# A nanobody against a 3-hydroxyacyl-CoA dehydrogenase NAD binding domain

The surface covered by the nanobody had two parts: a helical face rich in aromatic and aliphatic side chains, and a strand near the N-terminus flanked by charges. It belonged to a 3-hydroxyacyl-CoA dehydrogenase NAD binding domain-containing protein from Pseudomonadota. Every structure described here, and every gain, loss or tie, came from computation rather than measurement.

Target sequence: MNTIKPQDVRQVTCVGAGTIGSGWAAYFLSRGLEVTATDPALDAETRLRTNIDDAWPKLERLGLSPGASRDRLRFV

Starting nanobody: QVQLQESGGGLVQPGGSLRLSCAASGDITSDTIMGWYRQAPGHQRELVAVKFTEDFTAYTESVKGRFTISRDNARKMVYLQMNSLKPEDTAVYYCNALKLVRVSGRERLYQYWGQGTQVTVSS

In silico complex, binder last:
């Protein structure tokens, strides 16, 4: 339960489009990463994108990383 | 390096309250993501609350309205106020820090855990 090795990241996968999952997806997108998200629920992509849009102004106030874009989200 | 130390756990009756504290030291900045996780015996560790920014916080559904995460950047402290506690909240609670640092043009992920503090909700 100690130190985790640092890893270079360009892409992350987020499972779940609920409040927790969408929060992490929005955060990683704000840092310029590509995000692949999945959730089996029927309306999951719409909910996810809505939650990300709601979070985005808050992340903008904190500061976006170079290359940050919500267009880097892929839903599978 | 980041070190995290939790405190404030204990035994409490259903309906009671506890306030967990997490003291952070080392390379903590305001953009370090701080959160609380918990693990009950026989279960996977689950996220309870995470504070992404001052006004962007997420909670797992079972604790919404009862738990509040807060952060004091000056003192490098993170808190979890737990109200209306239920037996289902019994677990070891862990503080977590996550940061992305840009190194040589790439984002590098760092994650740190505390040792945990036991919370027991029982009659």
């Amino acid at each position: 339960m100690n130190t985790i090795k640092p890893q270079d990241v360009r892409q992350v996968t987020c499972v779940g489009a609920g409040t927790i999952g969408s929060g992490w997806a929005a955060y990683f997108l704000s840092r310029g990463l590509e995000v692949t998200a999945t959730d089996p629920a029927l309306d999951a992509e719409t909910r996810l994108r809505t939650n990300i849009d709601d979070a985005w102004p808050k992340l903008e106030r904190l500061g976006l990383s170079p290359g940050a874009s919500r267009d880097r989200l892929r839903f599978v | 390096q980041v070190q995290l130390q939790e405190s404030g756990g204990g035994l409490v009756q259903p309906g009671g309250s506890l306030r967990l504290s997490c003291a952070a030291s080392g390379d903590i900045t305001s953009d370090t993501i701080m959160g609380w996780y918990r693990q009950a015996p026989g279960h996977q560790r689950e996220l309870v609350a995470v504070k992404f920014t001052e006004d962007f916080t997420a909670y797992t559904e079972s604790v919404k309205g009862r738990f509040t995460i807060s952060r004091d950047n000056a003192r490098k402290m993170v808190y979890l106020q737990m109200n209306s506690l239920k037996p289902e909240d019994t677990a070891v609670y862990y503080c977590n820090a996550l940061k992305l640092v840009r190194v040589s043009g790439r984002e590098r992920l760092y994650q740190y855990w505390g040792q945990g503090t036991q919370v027991t909700v029982s009659s």

Numbering runs sequentially along each chain and follows no antibody scheme. In the starting model, the binder's CDR1 and CDR2 loops lay against the target helices bearing Trp24, Tyr27 and Leu62, while CDR3 reached the target strand from Gln7 to Val9. Each mutant carried swaps in the binder and was compared with the baseline, the best design up to that point.

## 1. Binder positions 56 and 110

F56R + Y110T made the modelled interaction far weaker. Phe56 in CDR2 had rested against target Gly23, Ala55, Lys58 and Leu59, and Tyr110 in CDR3 against target Pro6. The mutant could not be placed reliably. Putting a charge into a largely nonpolar site may have been costly, but the loss of the tyrosine ring could also have contributed.

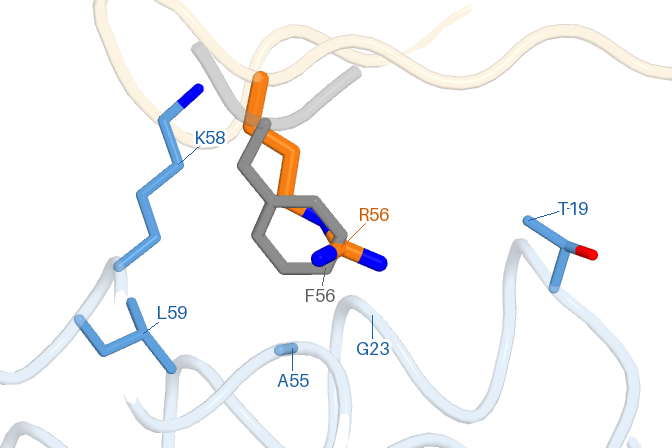
F56R near target Gly23, Ala55, Lys58 and Leu59, with the old side chain gray, the new one orange and target residues blue. The close-ups each come from a single predicted structure, whose polar contacts are dashed; a bond that most other predictions lack is treated as absent in the text.

## 2. Binder positions 33 and 52

I33L + F52I was expected to hurt severely. Ile33 in CDR1 and Phe52 in CDR2 had both leaned on target Trp24 and Tyr27, with Phe52 also covering Gly23. No dependable model of the complex emerged. Both replacements were still hydrophobic, which suggested that shape mattered on this aromatic patch.

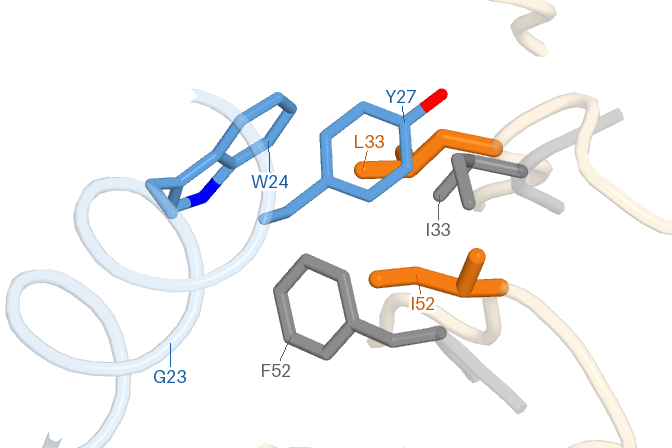
I33L and F52I beside target Gly23, Trp24 and Tyr27.

## 3. Binder position 106

With R106W, the modelled interaction got stronger. Arg106 in CDR3 had touched target Asp8 but sat close to another positive charge, target Arg10. Tryptophan lay across Asp8, Val9 and Arg10. In this setting, a broad neutral ring probably relieved repulsion while covering more surface. The mutant became the baseline.

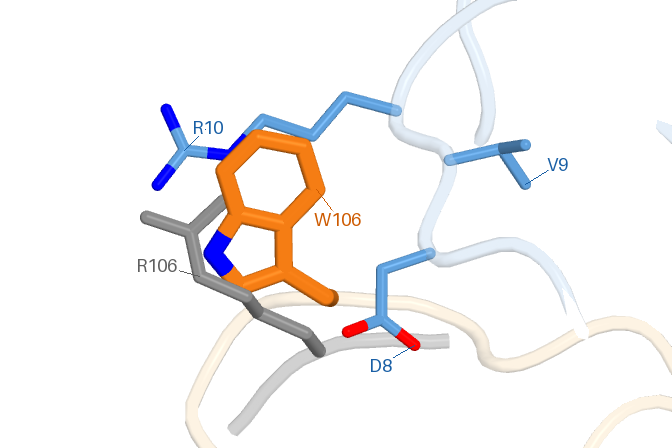
R106W with target Asp8, Val9 and Arg10.

## 4. Binder positions 59 and 100

Y59E + L100F weakened the modelled interaction. Binder position 59, in CDR2, only grazed target Thr19 and Ile20 with either side chain. In CDR3, Leu100 had contacted target Tyr27, Phe28 and Arg31, whereas phenylalanine kept the aromatic partners and lost Arg31. The rigid ring may have fitted less well, although the added negative charge could have shared the blame.

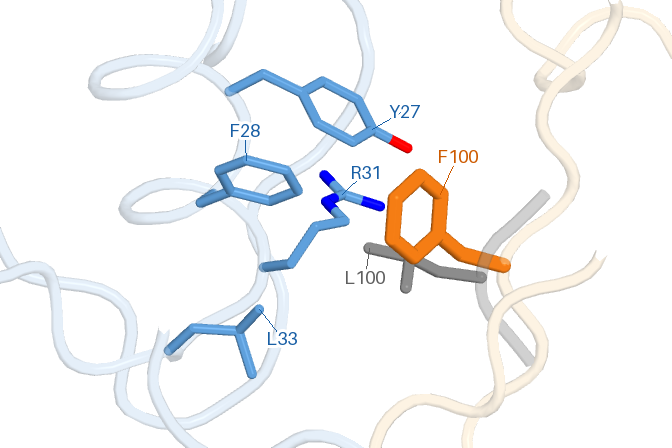
L100F among target Tyr27, Phe28, Arg31 and Leu33.

## 5. Binder positions 33 and 109

The modelled interaction became much weaker with I33L + L109F. In the baseline, binder Ile33 met target Trp24 and Tyr27, and Leu109 in CDR3 formed a backbone hydrogen bond with target Gln7. The mutant's position on the target was too uncertain to read. Its shared swap with mutant 2 cast suspicion on leucine at 33, though that swap was never tested alone.

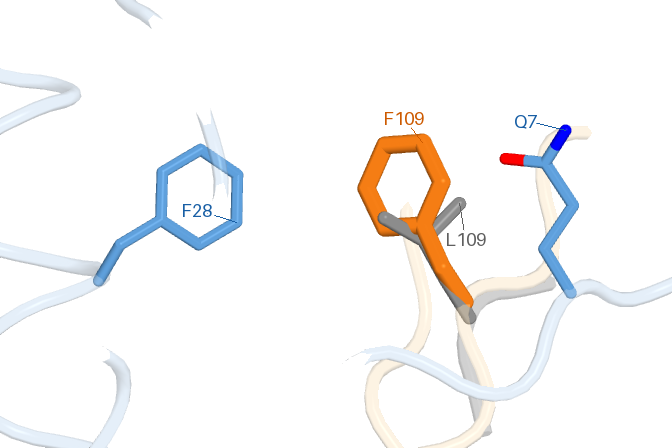
L109F, laid onto the earlier design's pose, near target Gln7 and Phe28.

## 6. Binder positions 106 and 108

W106G + R108A was expected to hurt badly. Binder Trp106 had covered target Asp8, Val9 and Arg10, while Arg108 had lain against target Pro6 and formed a salt bridge with Asp8. Glycine and alanine hardly reached the target. Losing both long side chains probably stripped CDR3 of much of its hold on the strand.

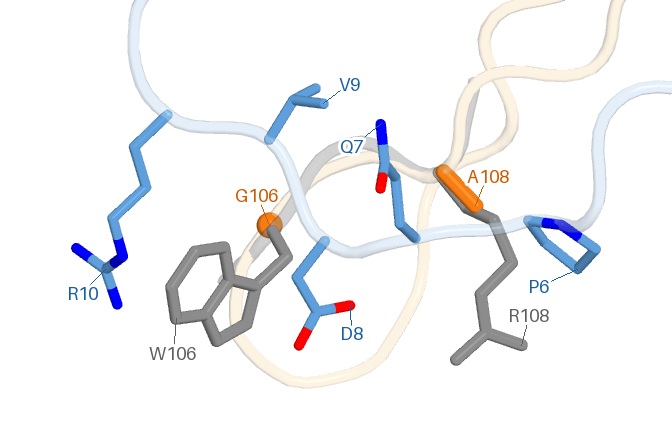
W106G and R108A along target Pro6 to Arg10.

## 7. Binder positions 59 and 109

Y59F + L109G gave a weaker modelled interaction. Binder position 59 stayed marginal, and Gly109 preserved the backbone hydrogen bond to target Gln7. Elsewhere, binder Leu98 gained contact with target Phe28, and Trp106 lost target Val9. Glycine's flexibility may have loosened the loop, but the contacts gave no clear verdict on either swap.

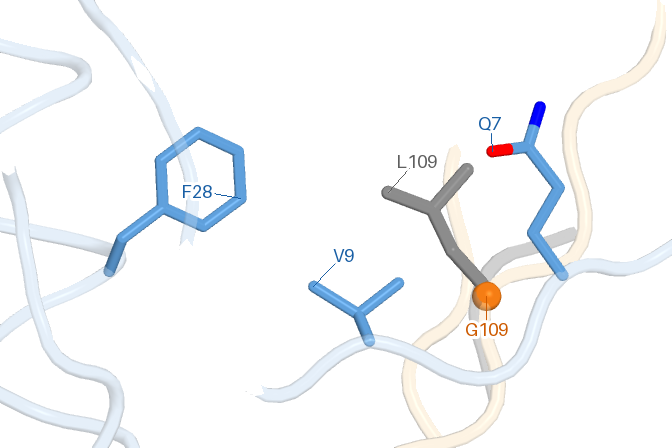
L109G beside target Gln7, Val9 and Phe28.

## 8. Binder position 109

L109P on its own weakened the modelled interaction drastically. Binder Leu109 had paired its backbone with target Gln7, and the mutant had no trustworthy placement. Proline lacks an amide hydrogen and restricts backbone angles, so it probably disrupted that strand-like pairing.

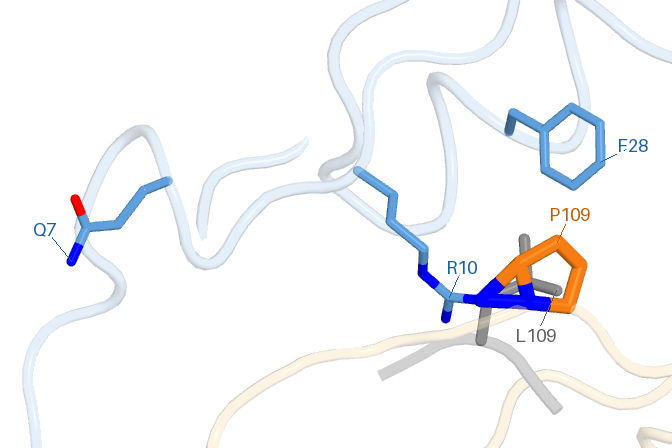
L109P near target Gln7, Arg10 and Phe28.

## 9. Binder positions 58 and 107

A58L + E107H was expected to help. In CDR2, Ala58 had touched target Thr19 and Ile20, and leucine now met Ile20 and Gly23. In CDR3, His107 retained glutamate's backbone pairing with target Val9 and its contact with Leu33, and added a hydrogen bond to the backbone of target Arg31.

Meanwhile, binder Ile33 and Leu47 lost target Trp24, and Leu100 lost target Tyr27. The larger nonpolar side chain, the new hydrogen bond or both apparently outweighed those losses. Both swaps entered the baseline.

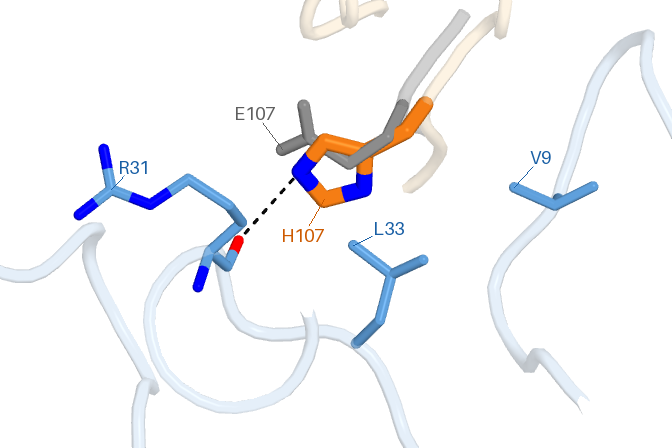
E107H with target Val9, Arg31 and Leu33.

## 10. Binder position 105

G105D left the modelled interaction essentially unchanged. Gly105 in CDR3 had scarcely touched target Arg10, and aspartate formed a salt bridge with it. An exposed ion pair often does little more than repay the cost of shedding water, which may explain the tie. The swap was not kept.

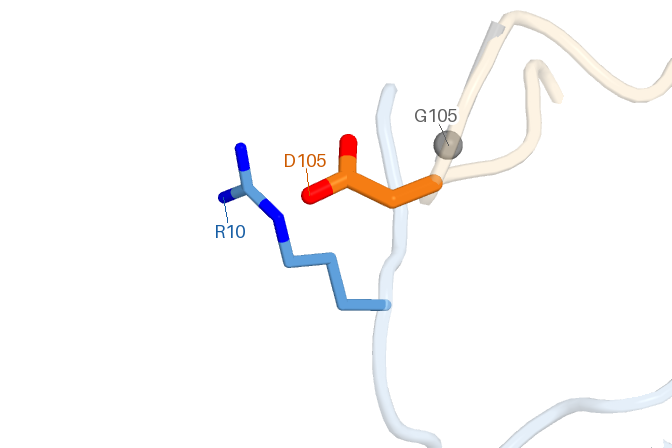
G105D next to target Arg10.

## 11. Binder positions 58 and 59

A far weaker modelled interaction followed L58F + Y59W. Binder Phe58 added target Thr19 to leucine's partners, Ile20 and Gly23, while Trp59 remained peripheral. Binder Ile33 regained target Trp24, but Phe56 lost target Gly23. The added bulk may have crowded CDR2 against the helix, nudging Phe56 out of place.

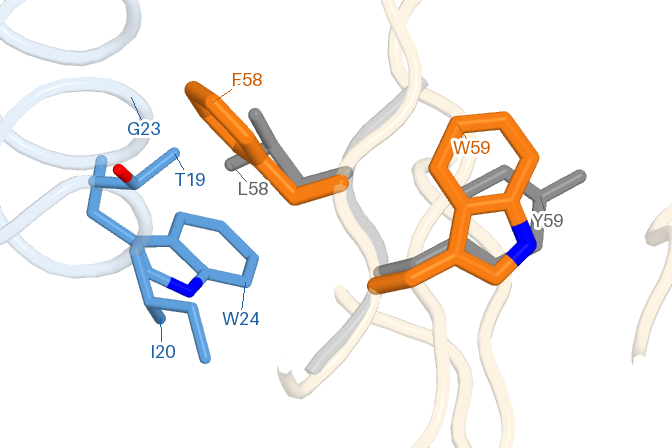
L58F and Y59W near target Thr19, Ile20, Gly23 and Trp24.

## 12. Binder positions 52 and 106

F52I + W106R was expected neither to help nor to hurt. Binder Ile52 kept target Tyr27 but gave up Gly23 and Trp24. Arg106 traded tryptophan's packing on target Asp8 and Arg10 for a salt bridge with Asp8. Binder Ile33 and Leu47 recovered target Trp24, and Leu100 gained target Phe28, perhaps compensating.

The baseline stayed as it was. Neither aromatic residue was indispensable here, and the tolerance of Ile52 pointed further toward I33L as the trouble in mutant 2.

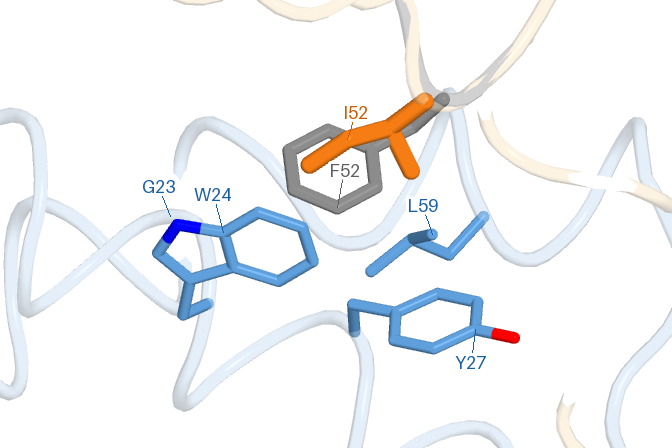
F52I facing target Gly23, Trp24, Tyr27 and Leu59.

## 13. Binder positions 52 and 58

With F52Y + L58F, the modelled interaction weakened sharply. Binder Tyr52 held target Tyr27 but exchanged Gly23 and Trp24 for Leu62, and Phe58 kept target Gly23 while losing Ile20. Binder Phe56 lost target Lys58, though Ile33 gained target Trp24 and Leu100 gained Phe28. As in mutant 11, a ring at 58 accompanied a disturbed Phe56, again hinting at crowding, although the new hydroxyl at 52 may also have mattered.

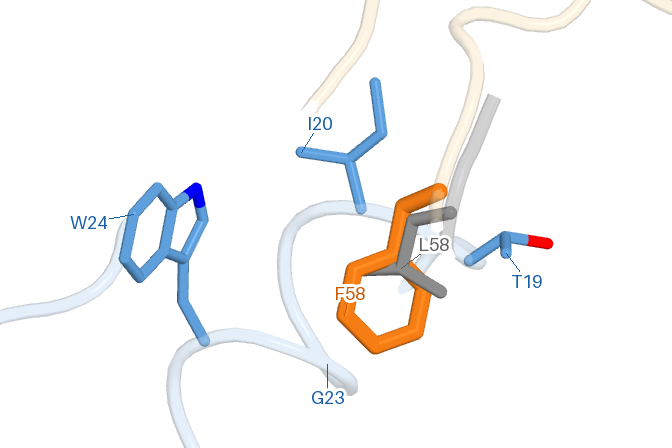
L58F against target Thr19, Ile20, Gly23 and Trp24.

## 14. Binder positions 53 and 102

T53M + R102I was expected to hurt. Methionine in CDR2 touched target Leu62, just as threonine had. Arg102 in CDR3 had brushed target Arg31 and Pro66, whereas isoleucine made no lasting contact. Binder His107 gained packing on target Val9. These small shifts did not explain the decline.

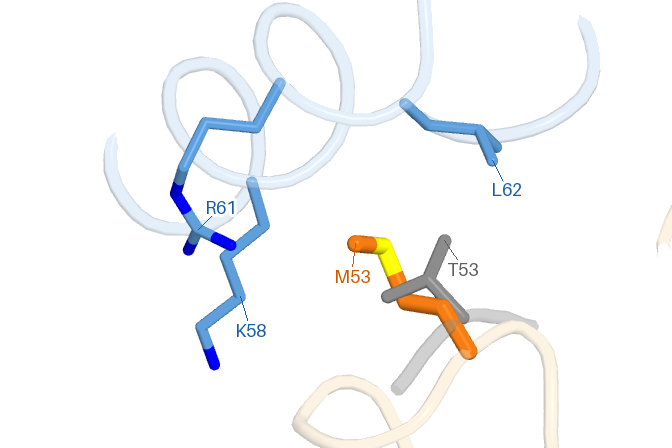
T53M near target Lys58, Arg61 and Leu62.

## 15. Binder positions 33 and 109

I33V + L109M strengthened the modelled interaction. Binder Val33 met both target Trp24 and Tyr27, where isoleucine had by then touched only Tyr27. Met109 maintained the backbone bond to target Gln7 and also settled against Val9 and Phe28. Binder Leu58 gained target Thr19, and Leu100 gained Tyr27 and Phe28.

Compact valine may have allowed closer seating, and flexible methionine may have filled the space between strand and helix. Their shares could not be separated, and both were carried forward.

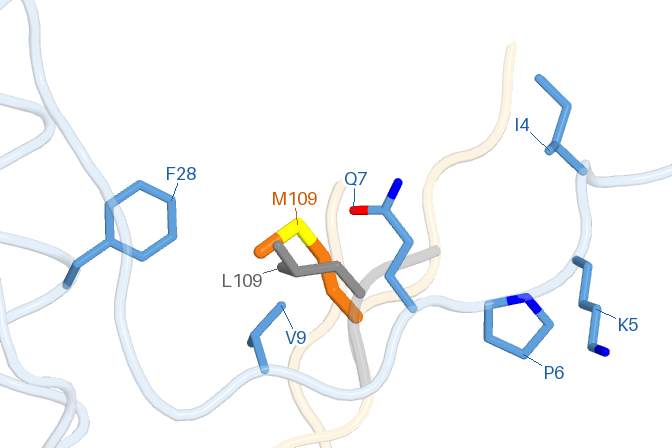
L109M amid target Ile4, Pro6, Gln7, Val9 and Phe28.

## 16. Binder positions 58 and 98

The modelled interaction got weaker with L58Y + L98H. Binder Tyr58 kept target Thr19 and Ile20, and His98 in CDR3 kept target Trp24, although binder Val50 lost it. New contacts joined binder Asp55 to target Lys58, Gln111 to target Ile4, and Trp113 to target Asn2. They did not suffice, perhaps because both swaps put polar rings on a greasy surface.

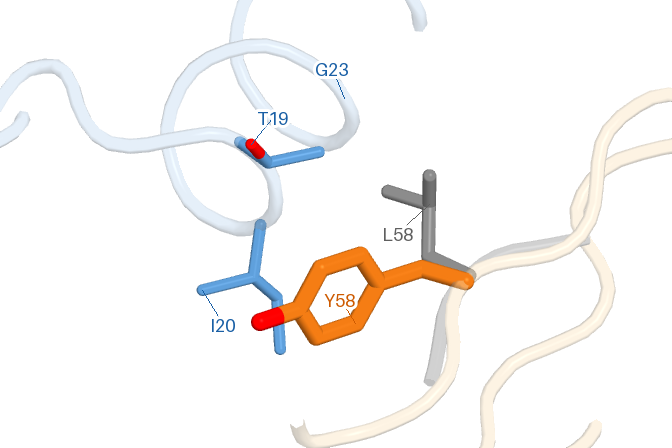
L58Y beside target Thr19, Ile20 and Gly23.

## 17. Binder positions 30 and 31

S30I + D31S was expected to help. Both CDR1 residues had previously only skimmed the target. Ile30 now packed against target Leu62, and Ser31 touched the same leucine and made a hydrogen bond with target Tyr27 involving the backbone. Adding a hydrophobic side chain and removing a charge plausibly suited this nonpolar rim. The pair joined the baseline.

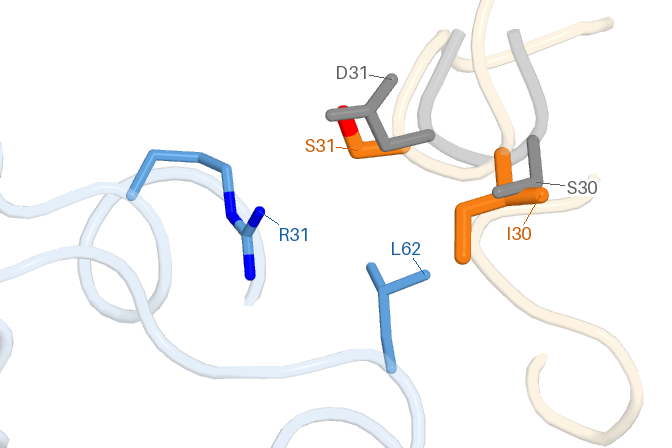
S30I and D31S with target Arg31 and Leu62.

## 18. Binder positions 53 and 102

T53I + R102F made the modelled interaction much weaker. Binder Ile53 still touched target Leu62, while Phe102 lost arginine's faint contacts with target Arg31 and Pro66. Binder Leu58 shifted from target Thr19 to Gly23, Asp55 gained a hydrogen bond with target Lys58, and His107 reached target Gly32. The contacts did not account for so large a loss. As in mutant 14, both positions had turned hydrophobic without finding new partners.

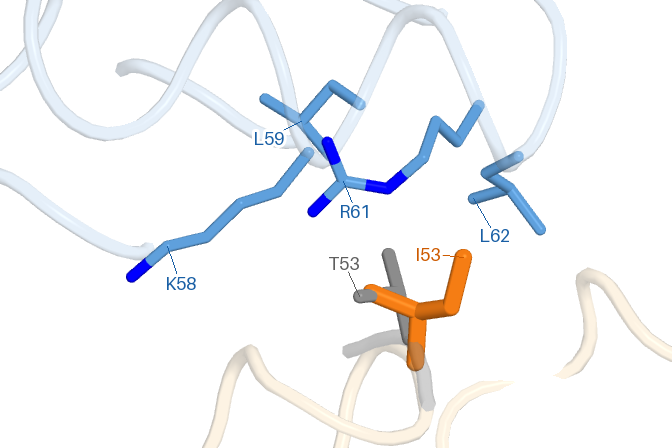
T53I near target Lys58, Leu59, Arg61 and Leu62.

## 19. Binder positions 105 and 109

G105D + M109I made no appreciable difference to the modelled interaction. Binder Asp105 again formed a salt bridge with target Arg10. Ile109 kept the backbone bond to target Gln7 and the contact with Val9 but lost Phe28, while binder Leu100 gained target Leu33. Isoleucine thus seemed an acceptable substitute in this pairing, but neither swap was kept.

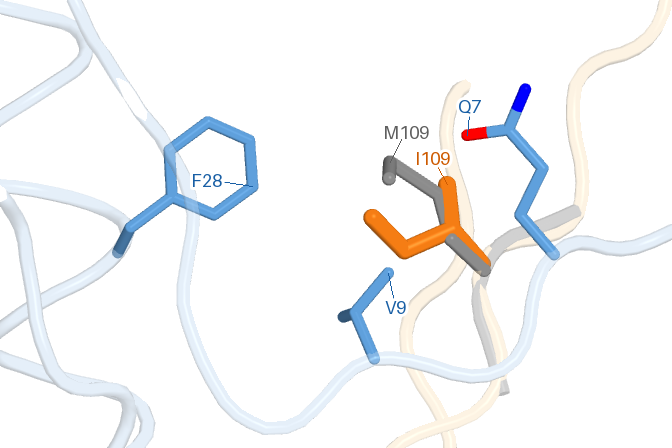
M109I with target Gln7, Val9 and Phe28.

## The resulting design

Mutant 17 was the best overall, carrying S30I + D31S + I33V + A58L + R106W + E107H + L109M. Its modelled interaction was far stronger than that of the starting nanobody, and its interface was predicted with confidence.

Final nanobody: QVQLQESGGGLVQPGGSLRLSCAASGDITISTVMGWYRQAPGHQRELVAVKFTEDFTLYTESVKGRFTISRDNARKMVYLQMNSLKPEDTAVYYCNALKLVRVSGWHRMYQYWGQGTQVTVSS

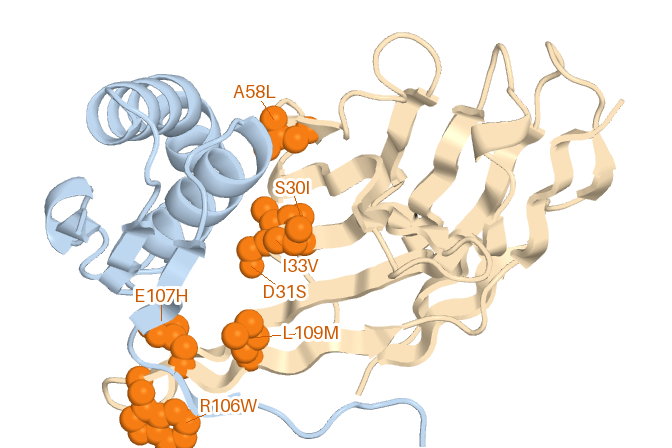
The whole final complex, with the target pale blue, the binder pale orange and side chains that differ from the start shown as orange spheres.

## What the predictions favored

On the helical face, the predictions favored well-fitted nonpolar side chains. Binder Val33, Val50, Phe52, Leu98 and Leu100 covered the target's aromatic patch of Trp24, Tyr27 and Phe28. Binder Phe56 lay between the helices at target Gly23 and Leu59, and medium-sized Leu58 met target Thr19 and Ile20. At the rim, binder Ile30 and a small, uncharged Ser31 engaged target Leu62, while binder Asp55 paired with target Arg61.

Along the strand, they favored backbone pairing from binder positions 107 and 109 to target Val9 and Gln7, with histidine at 107 and methionine or isoleucine at 109. Binder Arg108 supplied a positive charge for target Asp8. Position 106 suited tryptophan, although arginine was tolerated in one combination. An extra salt bridge to target Arg10 brought no predicted gain.

The clearest thing to avoid was proline at binder position 109. The other warnings came from paired swaps and were less certain: leucine at 33, arginine at 56, aromatic rings at 58 or 100, glycine or phenylalanine at 109, truncating both 106 and 108, and making both 53 and 102 hydrophobic.